# Reading substitutions in a minibinder against ClpC1

Target, ATP-dependent Clp protease ATP-binding subunit ClpC1 from Stieleria varia (possibly a single domain): MDVRPFTKRAVETIRQSLDYVAAHKHDYVGIEHILLVLTAPDTDIAVAKHSDLAVSCARVRELVNKQITSGNGDGSTNVPQTPQAKQLLVNSIHIAKALGHLGVNPEHMFLAFLDLESEPMVQLISDDAMVDVNTMRRQLTSASELDKYTLPFPPGIDW

Starting binder, 80 residues: QSFWDEAALLILEAMAQGKADPEKGKFDKETVKEIFNKILEELKKENGGISEEEEEELKKEFVSYFPEEKQKEILELLNQ

In silico complex, binder last:
């Protein structure tokens, strides 16, 4: 099977990104909303829980928040994903497969974000002296806990 | 993008929006049909149409993504 299902943590990441969409009155889900969930402090779903990444994640959030503007949306969460957000999610599937993991986790989504090298937000973050992208990439790629927390979708999910 | 990548993304979106919520023990059958029809429409655009045989093979491949105990029910849904 070439498809890697998204795990519960990954689904929750997208669900929580809709809170940022509504808070900024946007009518789309972009990489910025996903990234704010991925780097949030004090949550079980975010990559900031990895101790070596907390400082870099805090700086990423600062940089992203400087770029986000308010929109004119009505607060609906039934909104489309941008092409860039879809590419991030496709890339995260391919990363999970390349690592031999059975499911797609928030860690794969962050790695996929870093691989969007043509995106201005990725360039801004990657060029920032306070963000240690190399450590983030190595830590997230080599974390053995990804094997323990990746479950095939959907074992035991009732459709 | 492969068919399976697109299917995974559409399912993720539906789950994130509450249209498919396995923790509540409910699944919106109309959402499943909508997802399949969107994939079918995209493939028809890319190929300038598909045959009846190709559509049936696509249904079987899509259904195989779901748990085995649900596969017959989903296939019957797509044939409506």
């Amino acid at each position: 099977m070439d498809v890697r299902p998204f795990t519960k943590r990954a689904v929750e990441t997208i669900r929580q990104s809709l809170d940022y969409v509504a808070a900024h009155k946007h009518d789309y889900v972009g990489i910025e909303h996903i990234l704010l969930v991925l780097t949030a402090p004090d949550t079980d779903i975010a990559v900031a829980k990895h101790s070596d990444l907390a400082v870099s994640c805090a700086r990423v959030r600062e940089l992203v928040n400087k770029q986000i503007t308010s929109g004119n949306g009505d607060g609906s969460t039934n909104v489309p994903q941008t092409p860039q957000a879809k590419q991030l999610l496709v890339n995260s599937i391919h990363i999970a497969k390349a690592l031999g993991h059975l499911g797609v986790n928030p860690e794969h989504m962050f790695l996929a974000f870093l691989d969007l090298e043509s995106e201005p937000m990725v360039q801004l973050i990657s060029d920032d002296a306070m963000v240690d992208v190399n450590t983030m990439r190595r830590q997230l790629t080599s974390a053995s806990e990804l094997d323990k927390y990746t479950l095939p979708f959907p074992p035991g999910i009732d459709w | 993008q492969s068919f399976w990548d697109e299917a995974a993304l559409l399912i993720l979106e539906a789950m994130a929006q509450g249209k498919a919520d396995p923790e509540k023990g409910k699944f919106d059958k109309e959402t499943v049909k909508e997802i399949f029809n969107k994939i079918l429409e995209e493939l028809k655009k890319e190929n300038g149409g598909i045959s009846e045989e190709e559509e049936e093979e696509l249904k079987k491949e899509f259904v195989s993504y779901f748990p085995e105990e649900k596969q017959k029910e989903i296939l019957e849904l797509l044939n409506q």

The target site includes helical hydrophobic residues such as V11, I14, L89 and V90, alongside R15, K86 and H94. Its loops supply M1, V3, F6, the stretch around Q81, and a tail from P152 to W159.

Structures and outcomes here are computed, so every verdict on binding is a prediction from a modeled interface. All substitutions are in the binder, and each variant is built from and compared with the running best. The starting design cannot be placed confidently on the target.

## 1. D5E and E13Q

D5E with E13Q is predicted to strengthen binding, and becomes the running best. A pose emerges along the binder's first helix: E5 lies against target V90 and hydrogen-bonds to H94, while Q13 hydrogen-bonds to target Q81 and the V79 backbone. Glutamate reaches farther than aspartate, and glutamine can donate hydrogen bonds, so either could contribute.

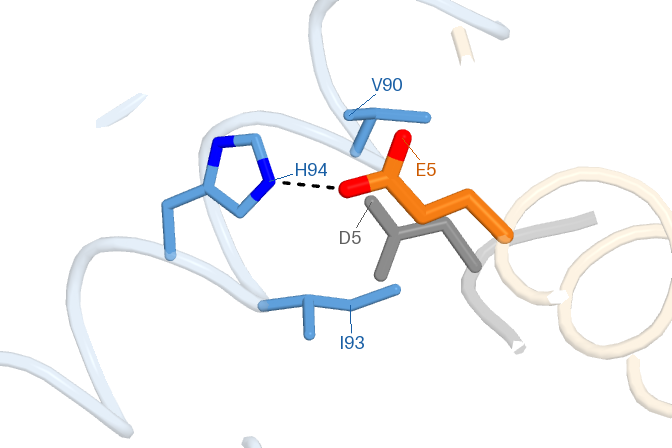
D5E near target V90, I93 and H94, with the old side chain gray, the new one orange and target residues blue. The close-ups each come from a single predicted structure, whose polar contacts are dashed; the description keeps to bonds found in a majority of the models.

## 2. S2A, A8V and E23M

With S2A, A8V and E23M, the variant ranks far lower. No reliable pose remains. Previously, binder S2 had no lasting contact, A8 grazed target V3, F6 and I93, and E23 met target K8. A branched valine may crowd the interface, or the lost charge may matter.

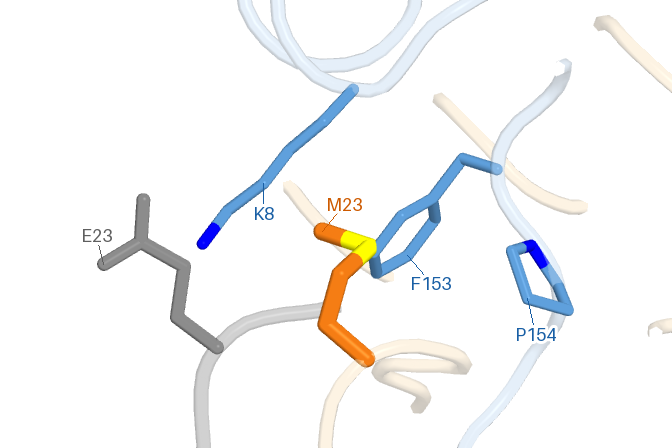
E23M laid onto the earlier design's pose, near target K8, F153 and P154.

## 3. E5F and L9N

Predicted affinity is far lower after E5F and L9N. The model no longer settles on a pose. Phenylalanine cannot keep the hydrogen bond to target H94, and polar asparagine replaces a leucine that lay against target K86, L89 and V90. Either could be responsible.

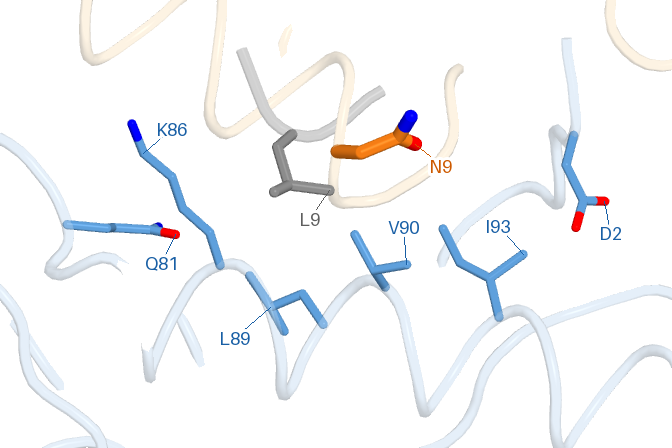
L9N among target Q81, K86, L89 and V90.

## 4. L9F and E73A

L9F plus E73A gives a poorer predicted binder. Its placement is uncertain too. Phenylalanine stays hydrophobic but may be too bulky beside target L89 and V90, while alanine removes most of a fourth-helix side chain that touched target W159.

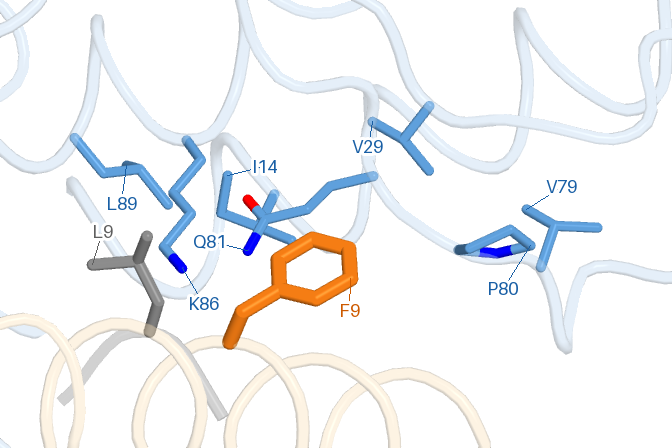
L9F with target I14, Q81, K86 and L89.

## 5. L12V and M15R

L12V and M15R together rank higher and are carried forward. In the first helix, binder V12 keeps target F6 and V11 but gives up I14 and L89; arginine touches target V11 as methionine did. Elsewhere, binder K26 and F66 reach target W159. The benefit may lie in that rearrangement, since the substituted residues add no partners.

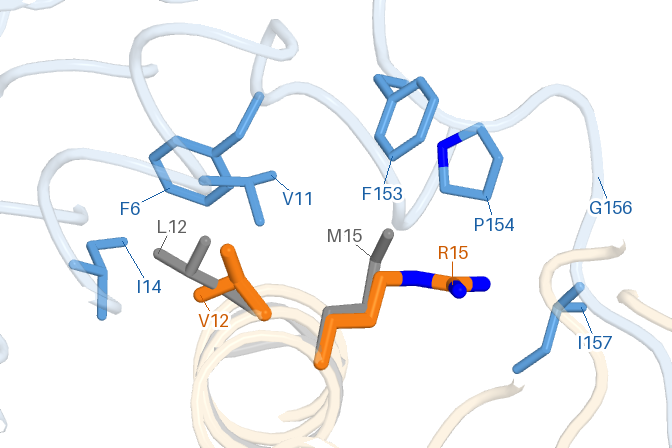
L12V and M15R near target F6, V11, I14 and F153.

## 6. L9V and E61L

L9V with E61L leaves predicted affinity about level, so the running best stands. The pose moves. Binder V9 retains only target L89, losing F6, K86, V90 and a backbone hydrogen bond to Q81. In the third helix, L61 finds target M1, where glutamate had no stable partner. Gains and losses may cancel.

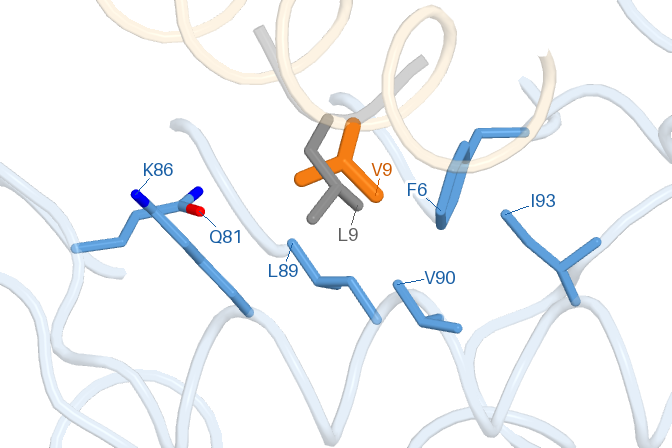
L9V beside target F6, K86, L89 and V90.

## 7. Q1S and W4P

The pair Q1S and W4P is predicted to weaken binding. Binder Q1 rested on target V90, and W4 covered target M1 and V3; the smaller replacements only brush V90 and V3. Binder K70 also loses a salt bridge to target D158. These losses may be costly in this setting.

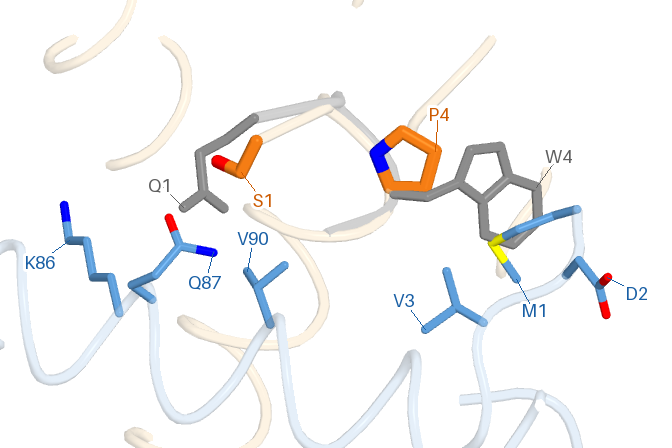
W4P and Q1S near target M1, V3 and V90.

## 8. Q1S, L9V and R15F

Combining Q1S, L9V and R15F yields a better predicted binder, the new running best. In a shifted pose, binder S1 keeps target V90 and V9 again holds only L89. Binder position 15 trades target V11 for F153, pairing two aromatic side chains. That is a plausible source of the gain, though it is not isolated.

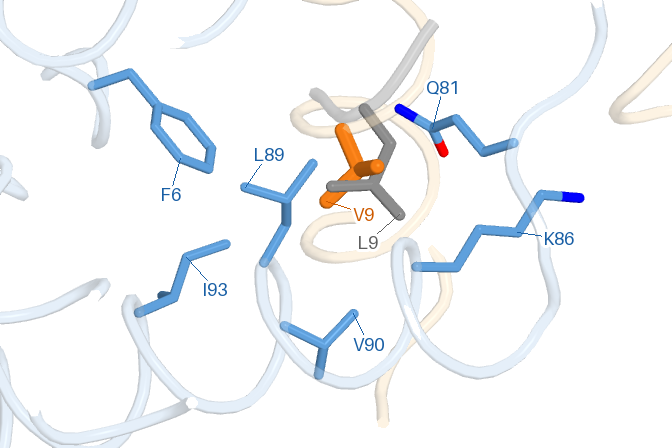
L9V in this variant, with target Q81, K86, L89 and V90.

## 9. E5H, A16F and K19L

E5H, A16F and K19L are predicted to weaken binding sharply. The pose becomes unreliable. Binder E5 had bonded to target H94, A16 sat against target I14 and R15, and loop residue K19 touched target R15 and P155. A ring may not fit where alanine's methyl group did, but all three are suspects.

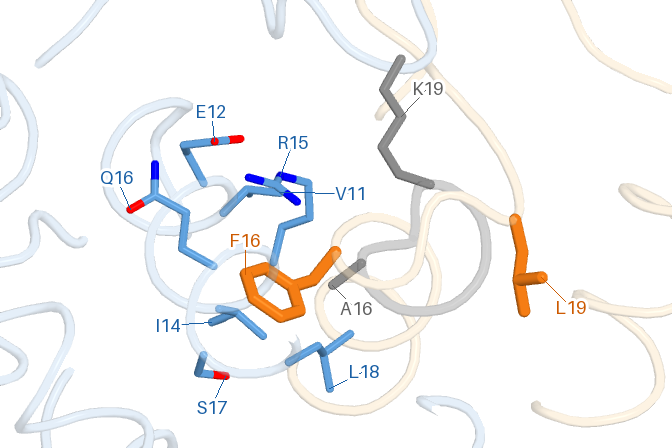
A16F and K19L laid onto the earlier design's pose, near target I14, R15 and L18.

## 10. F15M and K26N

The variant carrying F15M and K26N ranks lower. As the pose shifts, binder position 15 leaves target F153 for V11, and loop position 26 loses its faint contact with target G156 to D158. Both changes loosen contact with the tail, which may explain the decline.

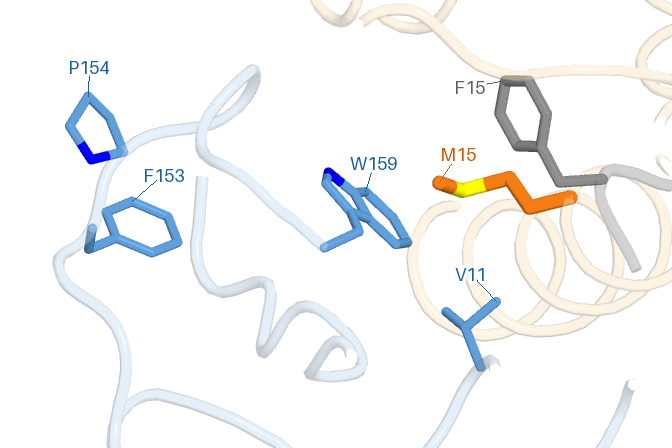
F15M with target V11, F153 and P154.

## 11. A16Q and K70Q

A16Q with K70Q makes a far poorer predicted binder. No dependable pose is found. Glutamine adds length and polarity against target I14 and R15, again suggesting crowding. However, binder K70 also lay against target I157 and W159 and bonded to the W159 backbone, so its replacement could matter too.

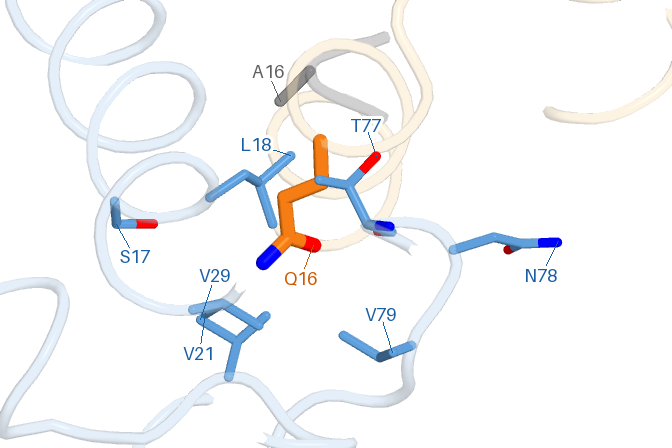
A16Q laid onto the earlier design's pose, near target L18, T77 and V79.

## 12. V12I and F15T

For V12I and F15T, predicted affinity is lower. Binder I12 adds target A10 to F6, V11 and I14, but T15 leaves target F153 for V11 and the pose shifts. As in variant 10, removing this ring accompanies a decline; threonine probably cannot reach the tail.

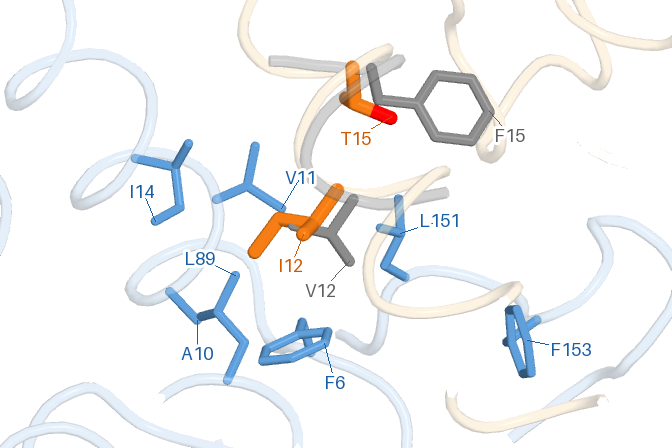
V12I and F15T among target F6, A10, V11, I14 and F153.

## 13. E61L and S64L

E61L and S64L are predicted to strengthen binding, and both are kept. Binder E61 only skimmed the target's N-terminal loop, whereas L61 rests on target M1 and V3, a sensible hydrophobic match. L64 lacks serine's backbone hydrogen bond to target R4 and just brushes P5 and L151. Neighboring binder Y65 gains target P5, so the whole helix may sit better.

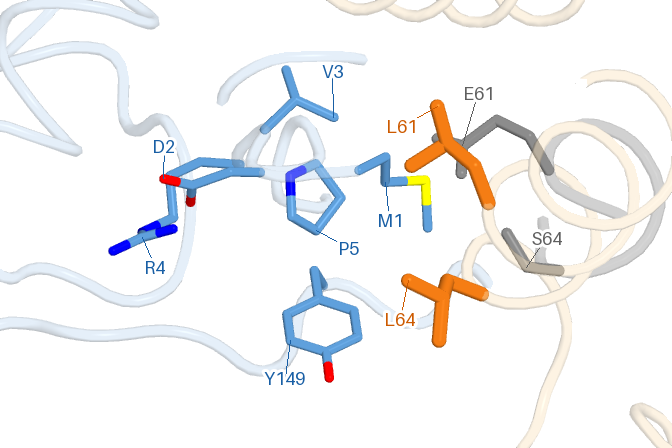
E61L and S64L along target M1, V3, R4 and P5.

## 14. A16F, A20M and L64M

After A16F, A20M and L64M, the design ranks far lower. Binder F16 keeps target I14 and R15 and adds Q81, M20 finds no partner, and M64 meets target P5. Binder S1 loses target V90. These contacts do not explain so large a drop, though enlarging position 16 is a recurring feature.

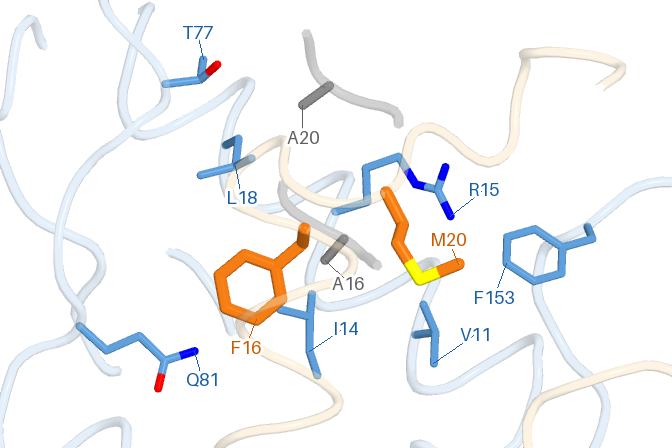
A16F and A20M near target I14, R15, L18 and Q81.

## 15. K24S and E57Q

K24S and E57Q make little difference to predicted binding and are not kept. Binder loop position 24 stays clear of the target, and position 57 grazes target M1 before and after. The pose moves, but these peripheral side chains seem to matter little.

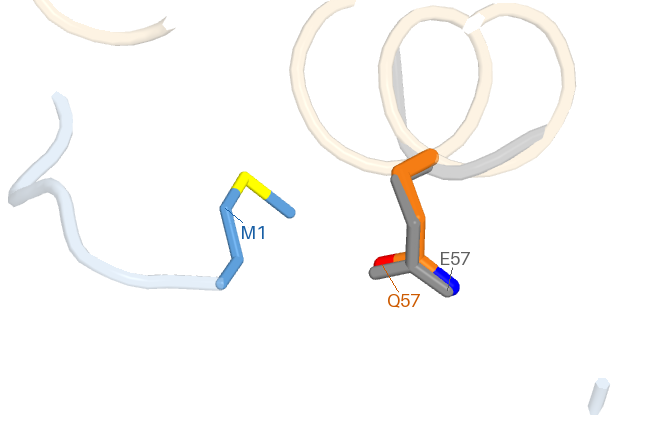
E57Q beside target M1.

## 16. W4P, A14G and E54Q

Predicted affinity is higher with W4P, A14G and E54Q, making this the running best. Binder P4 keeps target V3 but loses M1, while positions 14 and 54 make no lasting contact. Binder V9 gains target K86, V90 and a backbone hydrogen bond to Q81, suggesting that the first helix reseats. W4P also appeared in the poorer variant 7, so its effect may depend on its companions.

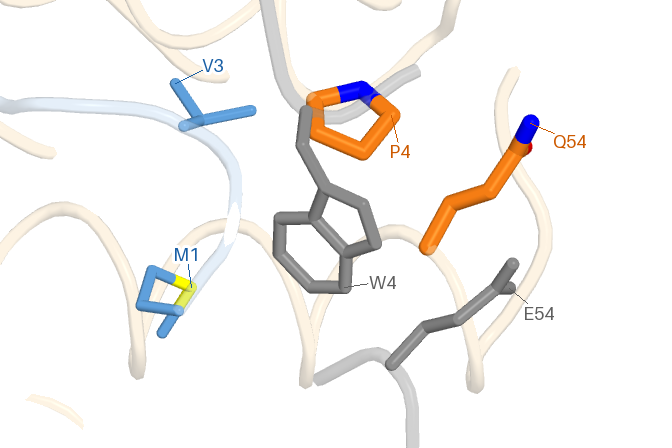
W4P and E54Q, with target M1 and V3.

## 17. F15W and F27S

With F15W and F27S, the design ranks about the same, leaving the running best in place. Binder F15 now lies on target P154, and tryptophan extends that contact to I157. Meanwhile, binder loop position 27 loses I157. One ring may be compensating for the other.

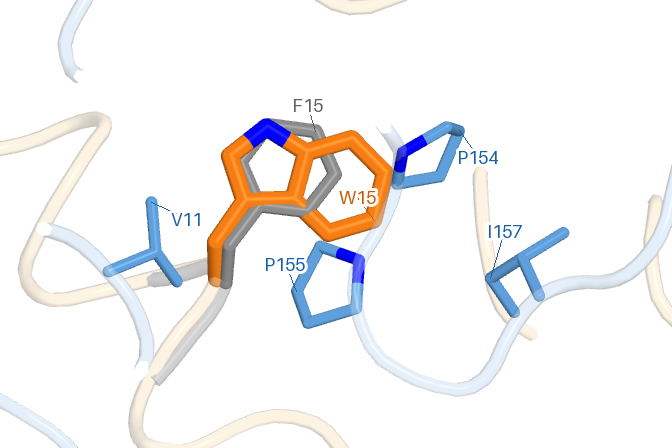
F15W near target V11, P154 and I157.

## 18. L10T, A16Y and P67W

L10T, A16Y and P67W produce a much poorer predicted binder. Binder T10 loses a faint touch on target Q81, and W67 keeps proline's partner, target F153. Binder Y16 leaves target I14, meets V11, R15 and L18, and bonds to the V11 backbone. The pose shifts and binder V9 loses target Q81 and K86, perhaps because tyrosine displaces the helix.

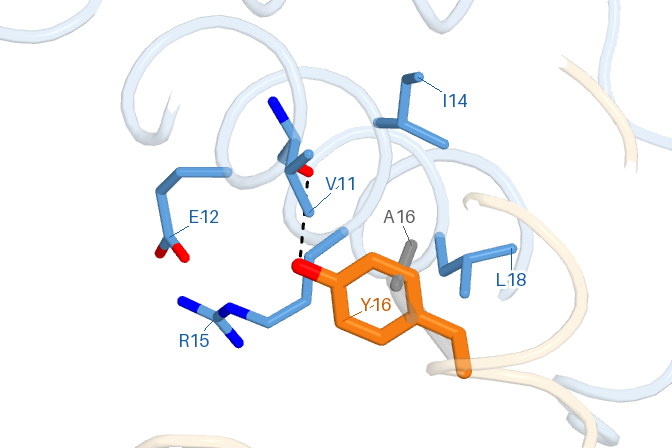
A16Y among target V11, I14, R15 and L18.

## The final design

Variant 16 is the overall best, ranking far higher than the start, with a confidently modeled interface.

Final sequence: SSFPEEAAVLIVQGFAQGKADPEKGKFDKETVKEIFNKILEELKKENGGISEEQEEELKKLFVLYFPEEKQKEILELLNQ

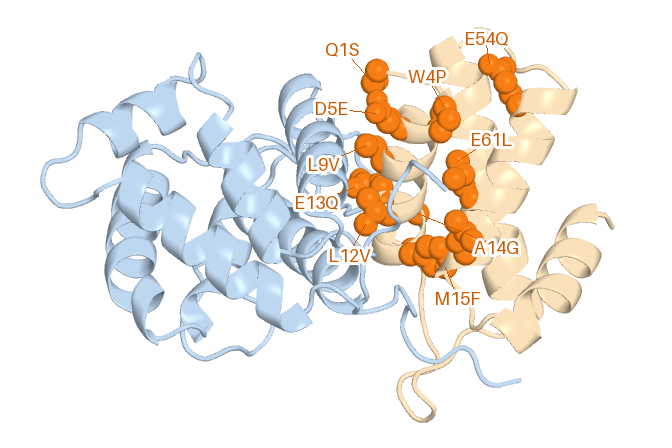
The final complex, with the target pale blue, the binder pale orange and side chains that differ from the start as orange spheres.

## What the predictions favor

Because substitutions came in groups, these preferences are inferences. The binder's first helix carries much of the interface. The predictions favor polar E5 and Q13, bonding to target H94 and Q81, and modest aliphatic side chains at binder positions 9 and 12, against target L89 and V90 and against F6, V11 and I14 respectively. Position 15 suits an aromatic ring near target F153 and P154.

Around this core, the predictions favor hydrophobic coverage of the target's N-terminal loop by the third helix, including binder L64 and Y65. Binder F27, F66 and I74 cover target I157 and W159, and binder E46 forms a salt bridge with target K86.

Above all, keep binder position 16 small: every variant enlarging its alanine ranks far lower. Replacing E5 with a ring, placing asparagine or phenylalanine at 9, and giving up the ring at 15 also accompany poorer predicted binding.